The target is a DUF3343 domain-containing protein from Falseniella ignava, possibly a single domain of it: MRLNVYVSFEDLYEAIEYDKIAKERGLSGKLVSVPREISSGCGYAWRTRRHSVSQLHQMMEDIKFSAIHDLS

The starting binder is a nanobody: QVQLVESGGGLVQAGGSLRLSCAASGFTFSIREMGWYRQAPGKEREFVAAIDLSRDKTYYADSVKGRFTISRDNAKNTVYLQMNSLKPEDTAVYYCAVYVLEDTEEQELNDYWGQGTQVTVSS

Predicted complex (target, then binder):
């Protein structure tokens, strides 16, 4: 089954920084417009189809975000 | 063809000023953010300043607040970075970047980068 996990942010520069650091740490994801199910201050989210919520907490806990949403 | 044209870099003494420019052209999709990033030798690329064009909101890294000002040309996809009170630690290659919302089913935000312009601040 494919995961469908989103990370939301208050500001777009936070989303951009999250994506940069995630790539540096070997994570797979993309910046996208938020789906209707998610409220995000900046209107964008980082989506991954390969990483679980727990993996993101373990690997990205030090990087600023608003929330992690599991829509899998 | 999309282009990002950066200008304004150079060598300046500490305490001096420089103004960087970045003009974006050839984009057919909506540009949502324009900004500046920098990379010093042996370091990771870091955020400097940006404008979220859809919200008309500016952001600065803590290390440059009060010294650097980002602005835009109202009529064009051009941004400027006014750098005042420059310090040797501001020495880096400065990159212009734009983030474009591409009208695909995935609604992806994709980035485009300039070639960079060298800023060197001597003591």
């Amino acid at each position: 089954m494919r995961l469908n996990v989103y990370v939301s942010f208050e500001d777009l520069y936070e989303a951009i920084e999250y994506d940069k650091i995630a790539k540096e740490r070997g994570l797979s994801g993309k910046l996208v417009s938020v789906p209707r199910e998610i409220s995000s201050g900046c209107g964008y989210a980082w989506r991954t189809r390969r990483h679980s919520v727990s993996q993101l907490h373990q690997m990205m806990e030090d990087i600023k975000f608003s929330a992690i949403h599991d829509l899998s | 063809q999309v282009q990002l044209v950066e200008s304004g870099g150079g060598l300046v003494q500490a305490g001096g000023s420089l103004r960087l420019s970045c003009a974006a052209s050839g984009f057919t999709f909506s540009i949502r953010e324009m900004g500046w990033y920098r990379q010093a030798p042996g370091k990771e690329r870091e955020f400097v300043a940006a404008i979220d064009l859809s919200r008309d909101k500016t952001y600065y890294a803590d290390s440059v607040k009060g010294r650097f000002t980002i602005s835009r040309d109202n009529a064009k996809n051009t941004v400027y970075l006014q750098m005042n009170s420059l310090k040797p630690e501001d020495t880096a290659v400065y990159y212009c970047a734009v983030y474009v919302l591409e009208d695909t089913e995935e609604q992806e935000l994709n980035d485009y980068w300039g070639q960079g312009t060298q800023v060197t601040v001597s003591s």

The target site combines helical residues L12, Y13 and I16, strand residues K30 to S33, Y44 and R47, and loop residues E10, D11 and R49. Numbering runs sequentially along each chain, without an antibody scheme.

All structures and binding effects here come from a prediction model, so they are presumably sensible guesses, but none is measured. Each step makes swaps in the reference, the best binder so far, and is compared with it.

## Step 1: Y99H, E108L

With Y99H and E108L in CDR3, the modelled interface deteriorates. Previously, Y99 rests on target I16 and E108 on target K30. Histidine offers less hydrophobic surface and leucine removes a charge beside a lysine, but the variant has no reliable pose to show which matters.

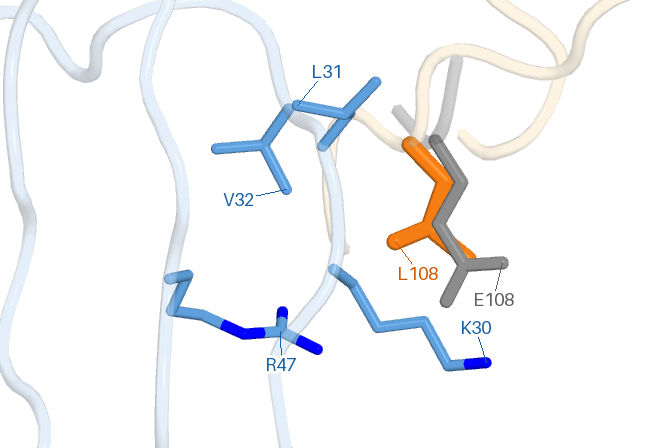
E108L near target K30, L31, V32 and R47, with the old side chain gray, the new one orange and target residues blue. Here and below, any dashes link polar atoms that lie close in one sampled model; the text goes by what most predictions agree on, which may be fewer bonds.

## Step 2: Y59S, L109S

Y59S in CDR2 and L109S in CDR3 are together predicted to be very harmful. Y59 hydrogen-bonds to target D11 and lies against target Y13, while L109 covers target L31 and Y44. The variant cannot be placed confidently, and small, polar serines probably leave both patches uncovered.

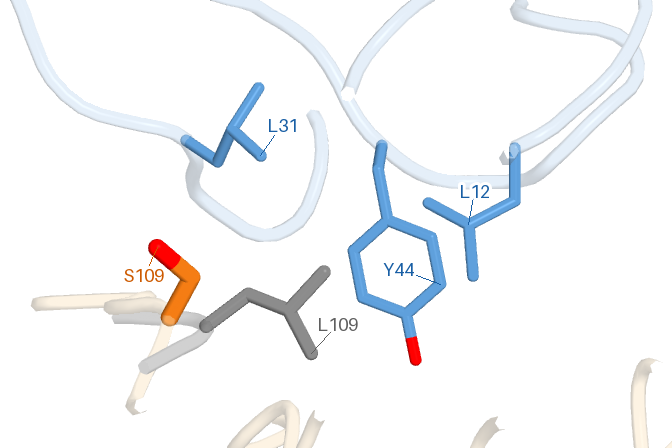
L109S laid onto the earlier pose, near target L12, L31 and Y44.

## Step 3: R32H, D52G

Combining R32H in CDR1 with D52G in CDR2 makes the modelled interaction much weaker. R32 leans on target Y44 and hydrogen-bonds to it, whereas D52 only grazes target L12. Histidine may lack the reach and glycine may loosen CDR2, though no dependable pose emerges.

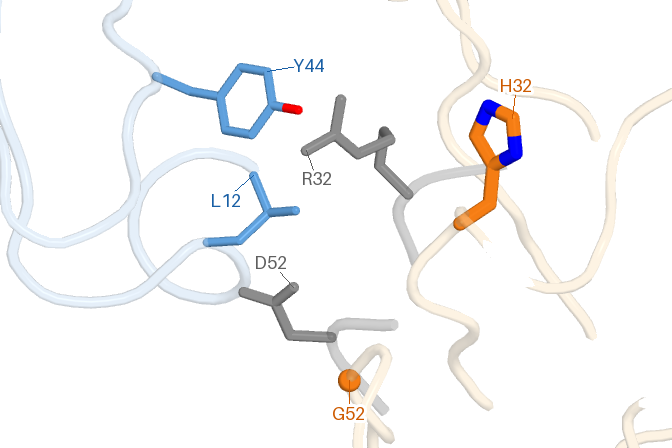
R32H and D52G laid onto the earlier pose, near target L12 and Y44.

## Step 4: L109I

The modelled interface improves with L109I, which becomes the reference. Isoleucine keeps leucine's backbone pairing with target L31 and its packing against target L31 and Y44. It adds contact with target V32 and a backbone hydrogen bond to target K30. Branching close to the backbone favors an extended conformation, which plausibly suits pairing with a strand.

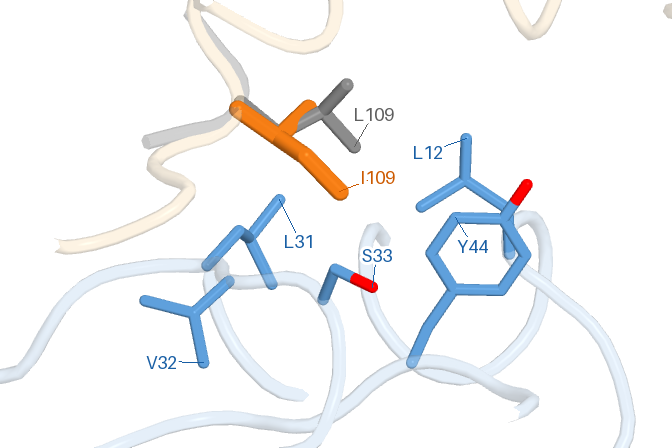
L109I near target L12, L31, V32, S33 and Y44.

## Step 5: E108G

E108G is predicted to be very harmful. In the current reference, E108 lies along target K30 and forms a salt bridge with target R47. The variant's pose is uncertain, but glycine removes the side chain and may make the backbone too flexible next to I109.

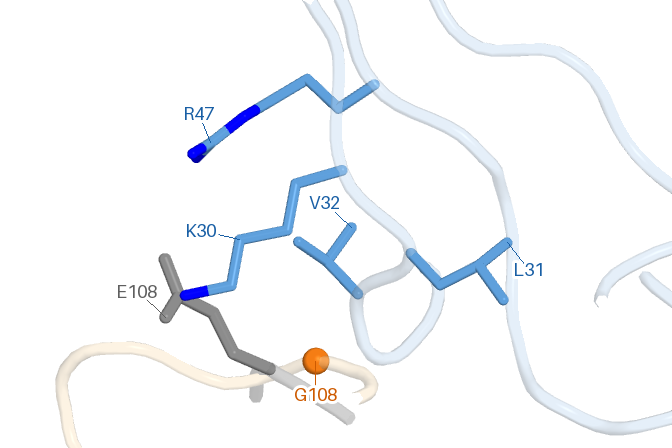
E108G near target K30, L31, V32 and R47.

## Step 6: R55G, I109L

Under R55G in CDR2 and the reversion I109L, the modelled interface deteriorates sharply. R55 forms a salt bridge with target D11 and a hydrogen bond to the backbone of target E10, and a glycine has no side chain for either. No credible pose remains, and undoing step 4 probably adds to the loss.

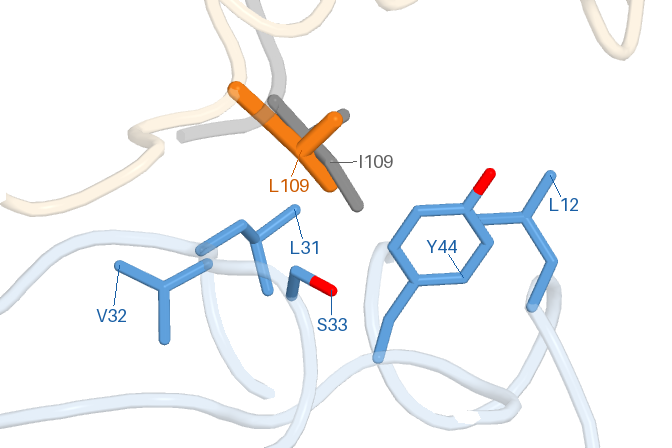
I109L near target L12, L31, V32, S33 and Y44.

## Step 7: S54I, Q107G

With S54I in CDR2 and Q107G in CDR3, the modelled interaction gets stronger, and both swaps enter the reference. Position 54 still only brushes target Y44, and glycine keeps the backbone hydrogen bond to target S33. The contacts do not explain the gain. Binder E108 even loses its salt bridge with target R47, so that bridge seems dispensable.

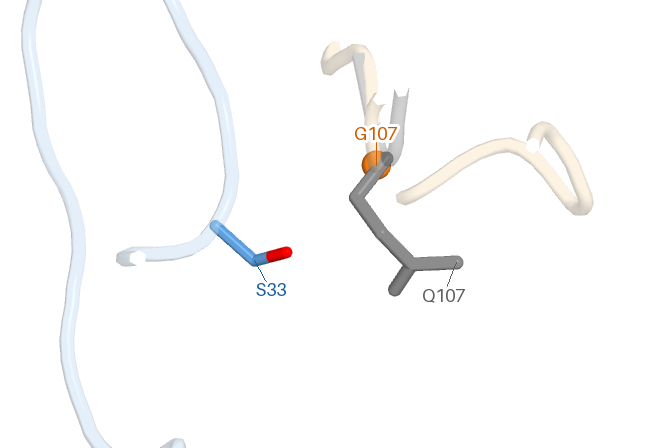
Q107G near target S33.

## Step 8: Y59H, I109F

Y59H with I109F leaves the modelled interaction far weaker, and the binder's placement is unclear. Histidine may not reach target D11 as tyrosine's hydroxyl does. Phenylalanine may be too bulky for isoleucine's place among target L31, V32 and Y44.

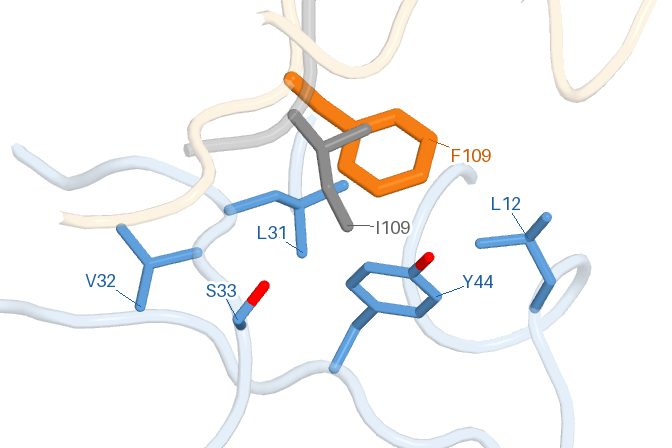
I109F near target L12, L31, V32, S33 and Y44.

## Step 9: R55Y, Y59R

Trading residue types through R55Y and Y59R is predicted to be harmful. Y55 makes no lasting target contact. R59 still lies against target Y13 but does not bond to target D11, and binder framework residue F47 loses its contact with that tyrosine. Arginine apparently needs the right position to engage the acidic loop.

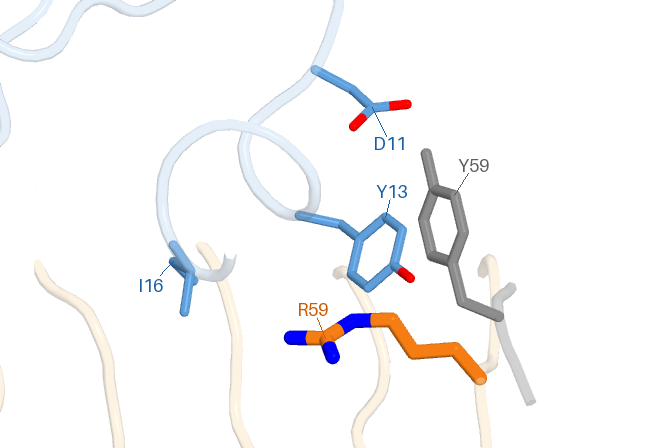
Y59R near target D11, Y13 and I16.

## Step 10: Y99D, N110R

The modelled interface deteriorates badly with Y99D and N110R in CDR3. In the reference, Y99 covers target I16 and L31, and N110 hydrogen-bonds to target K30. The pose is unresolved, but a charge facing hydrophobic residues and an arginine facing lysine could both be costly.

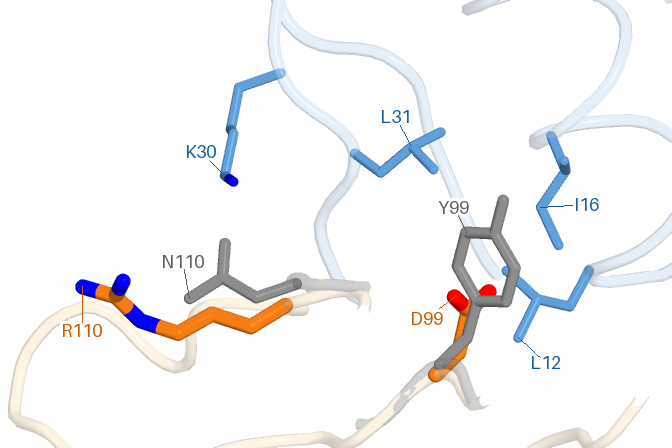
Y99D and N110R laid onto the earlier pose, near target L12, I16, K30 and L31.

## Step 11: E106V, E108D

E106V and E108D in CDR3 make the modelled interaction weaker. E106's salt bridges with target R47 and R49 vanish, and valine only skims target V32, S33 and R47. D108 still rests on target K30, and binder K57 gains a salt bridge with target D11. The missing charge at 106 is the likelier cause, though untested alone.

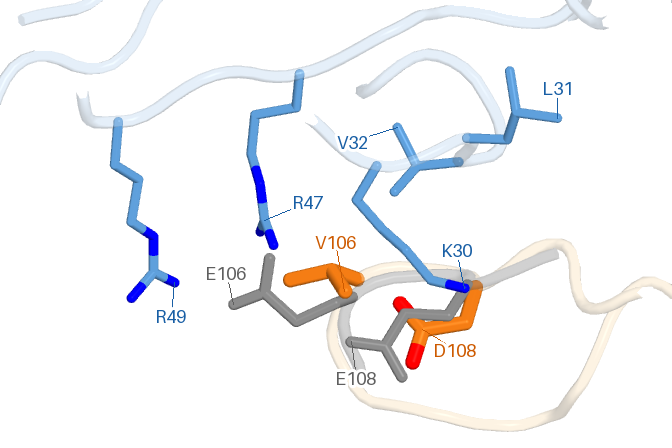
E108D and E106V near target K30, L31, V32, R47 and R49.

## Step 12: R55T, Y99W

Together, R55T and Y99W are predicted to be very harmful. Short, neutral threonine loses arginine's bonds to target E10 and D11. Tryptophan keeps contact with target I16 but not target L31, so a larger ring does not guarantee better packing.

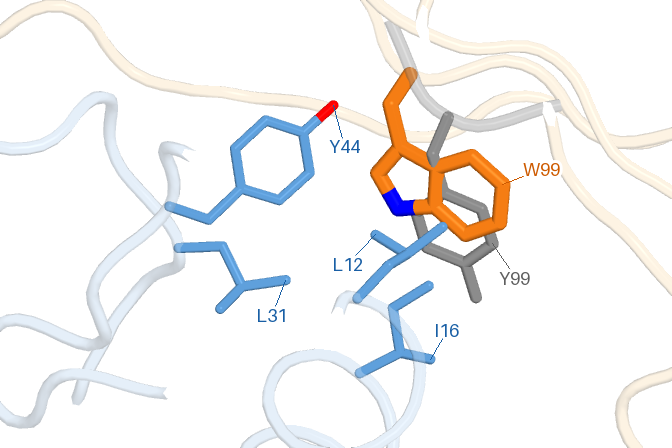
Y99W near target L12, I16, L31 and Y44.

## Step 13: I109V

After I109V, the modelled interaction gets much weaker. Valine retains the packing partners and the backbone pairing with target L31, but loses the hydrogen bond to target K30. Elsewhere, binder R32 loses its bond to target Y44, and binder R55 and Y59 lose theirs to target D11.

New contacts, including a salt bridge from binder E44 to target K20, do not compensate. Removing one carbon seems to shift the whole binder, suggesting that size matters here as well as branching.

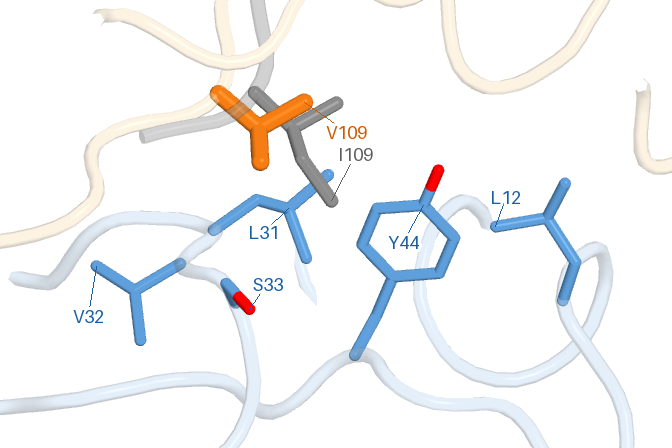
I109V near target L12, L31, V32, S33 and Y44.

## Step 14: Y99F, L101V

With Y99F and L101V in CDR3, the modelled interface deteriorates markedly. F99 touches target L12 and I16 instead of I16 and L31, while position 101 stays at the fringe of target S33. Other contacts appear, including a hydrogen bond from binder D52 to target Y44, so the size of the loss is not well explained.

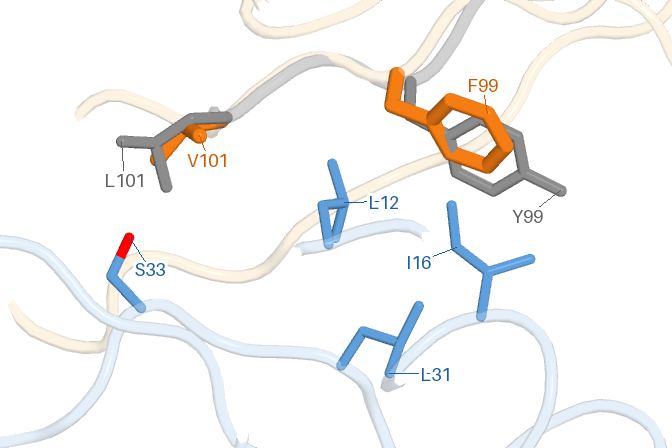
Y99F and L101V near target L12, I16, L31 and S33.

## Step 15: L101F, G107S

The pair L101F and G107S is predicted to be very harmful. Both positions sit by target S33, L101 in faint contact and G107 bonded through its backbone. Added bulk might disturb the loop, but there is no trustworthy pose, and the earlier glutamine at 107 argues against simple crowding there.

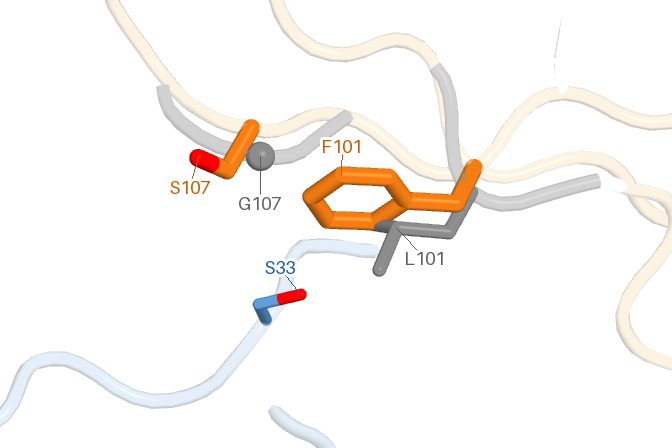
G107S and L101F near target S33.

## Step 16: E33R, Y59L

The modelled interaction gets weaker with E33R in CDR1 and Y59L. E33 hardly engages target L12, Y13 and I16, whereas R33 settles against I16. L59 keeps contact with target Y13 but cannot hydrogen-bond to target D11, and binder F47 again loses its contact. These losses may outweigh a regained salt bridge from binder K57 to target D11.

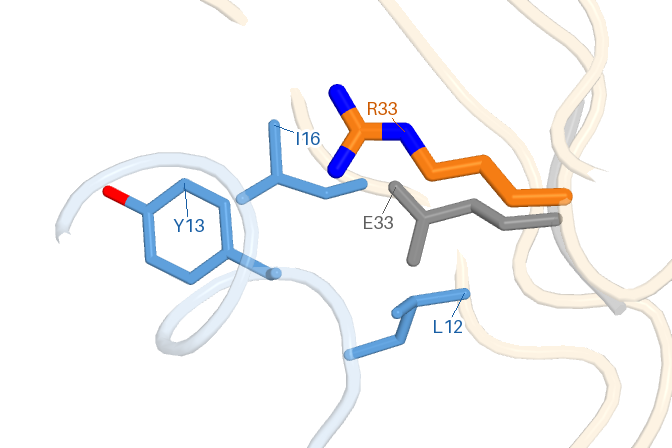
E33R near target L12, Y13 and I16.

## Step 17: Y99L, L101T

Y99L with L101T makes the modelled interface deteriorate severely, leaving no convincing pose. Leucine may not span target I16 and L31 as tyrosine does. L101 has little contact with target S33, so any effect of threonine may come through loop shape.

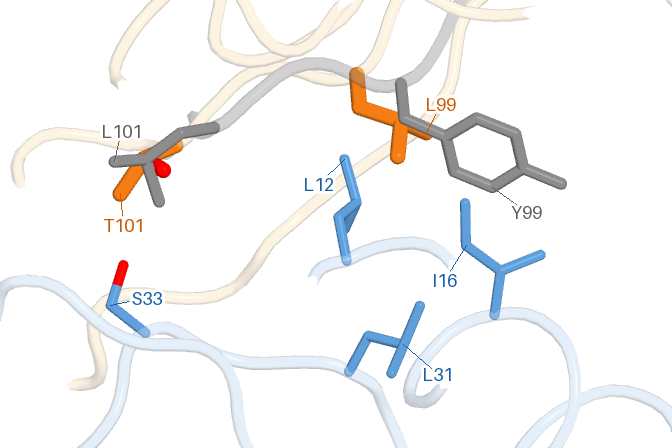
Y99L and L101T near target L12, I16, L31 and S33.

## Step 18: T28I, E33M

T28I and E33M in CDR1 are predicted to be helpful, and both join the reference. Position 28 has no stable target contact before or after. Methionine nestles against target L12 and Y13, which glutamate only grazes. A flexible, nonpolar side chain plausibly suits this helix, although the two swaps are not tested separately.

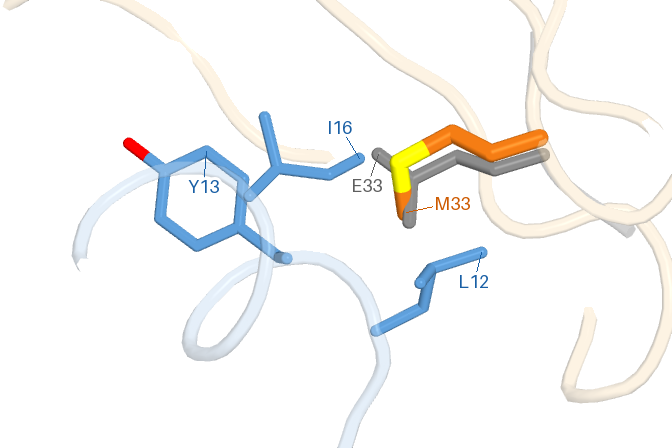
E33M near target L12, Y13 and I16.

## The final design

The best design carries T28I, E33M, S54I, Q107G and L109I. Its modelled interface is confidently placed and greatly improved over the start.

Its sequence is: QVQLVESGGGLVQAGGSLRLSCAASGFIFSIRMMGWYRQAPGKEREFVAAIDLIRDKTYYADSVKGRFTISRDNAKNTVYLQMNSLKPEDTAVYYCAVYVLEDTEEGEINDYWGQGTQVTVSS

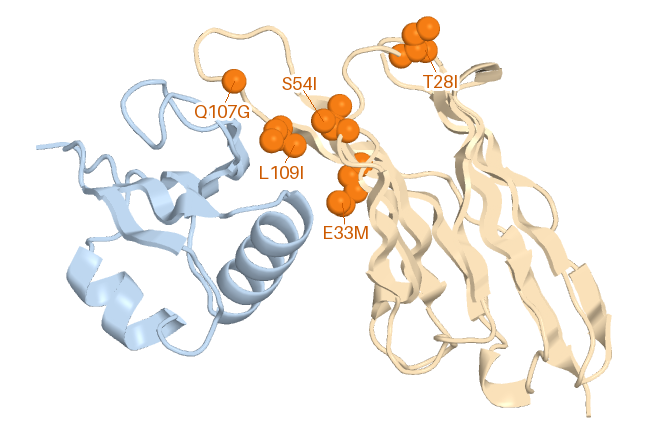
The final complex, with the target pale blue, the binder pale orange and side chains that differ from the start as orange spheres.

## What this target wants

The predictions favor a CDR3 whose backbone, at positions 107 and 109, pairs with the target strand from K30 to S33. The clearest preferences come from single swaps: isoleucine at 109 over leucine or valine, and glutamate at 108 over glycine.

The remaining preferences are inferred from contacts and paired swaps. The target helix appears to suit nonpolar and aromatic partners: binder M33 against L12 and Y13, binder F47 and Y59 against Y13, and binder Y99 against I16. Around this packing, binder R55 and Y59 bond to target D11, and binder E106 matches target R47 and R49. Binder R32 hydrogen-bonds to target Y44, and binder N110 to target K30.

The predictions disfavor stripping these polar partners or resizing the side chain at 109. Replacing Y99 or L101 also looks risky, since every pair that does so is predicted to weaken the interaction, even with similar residues.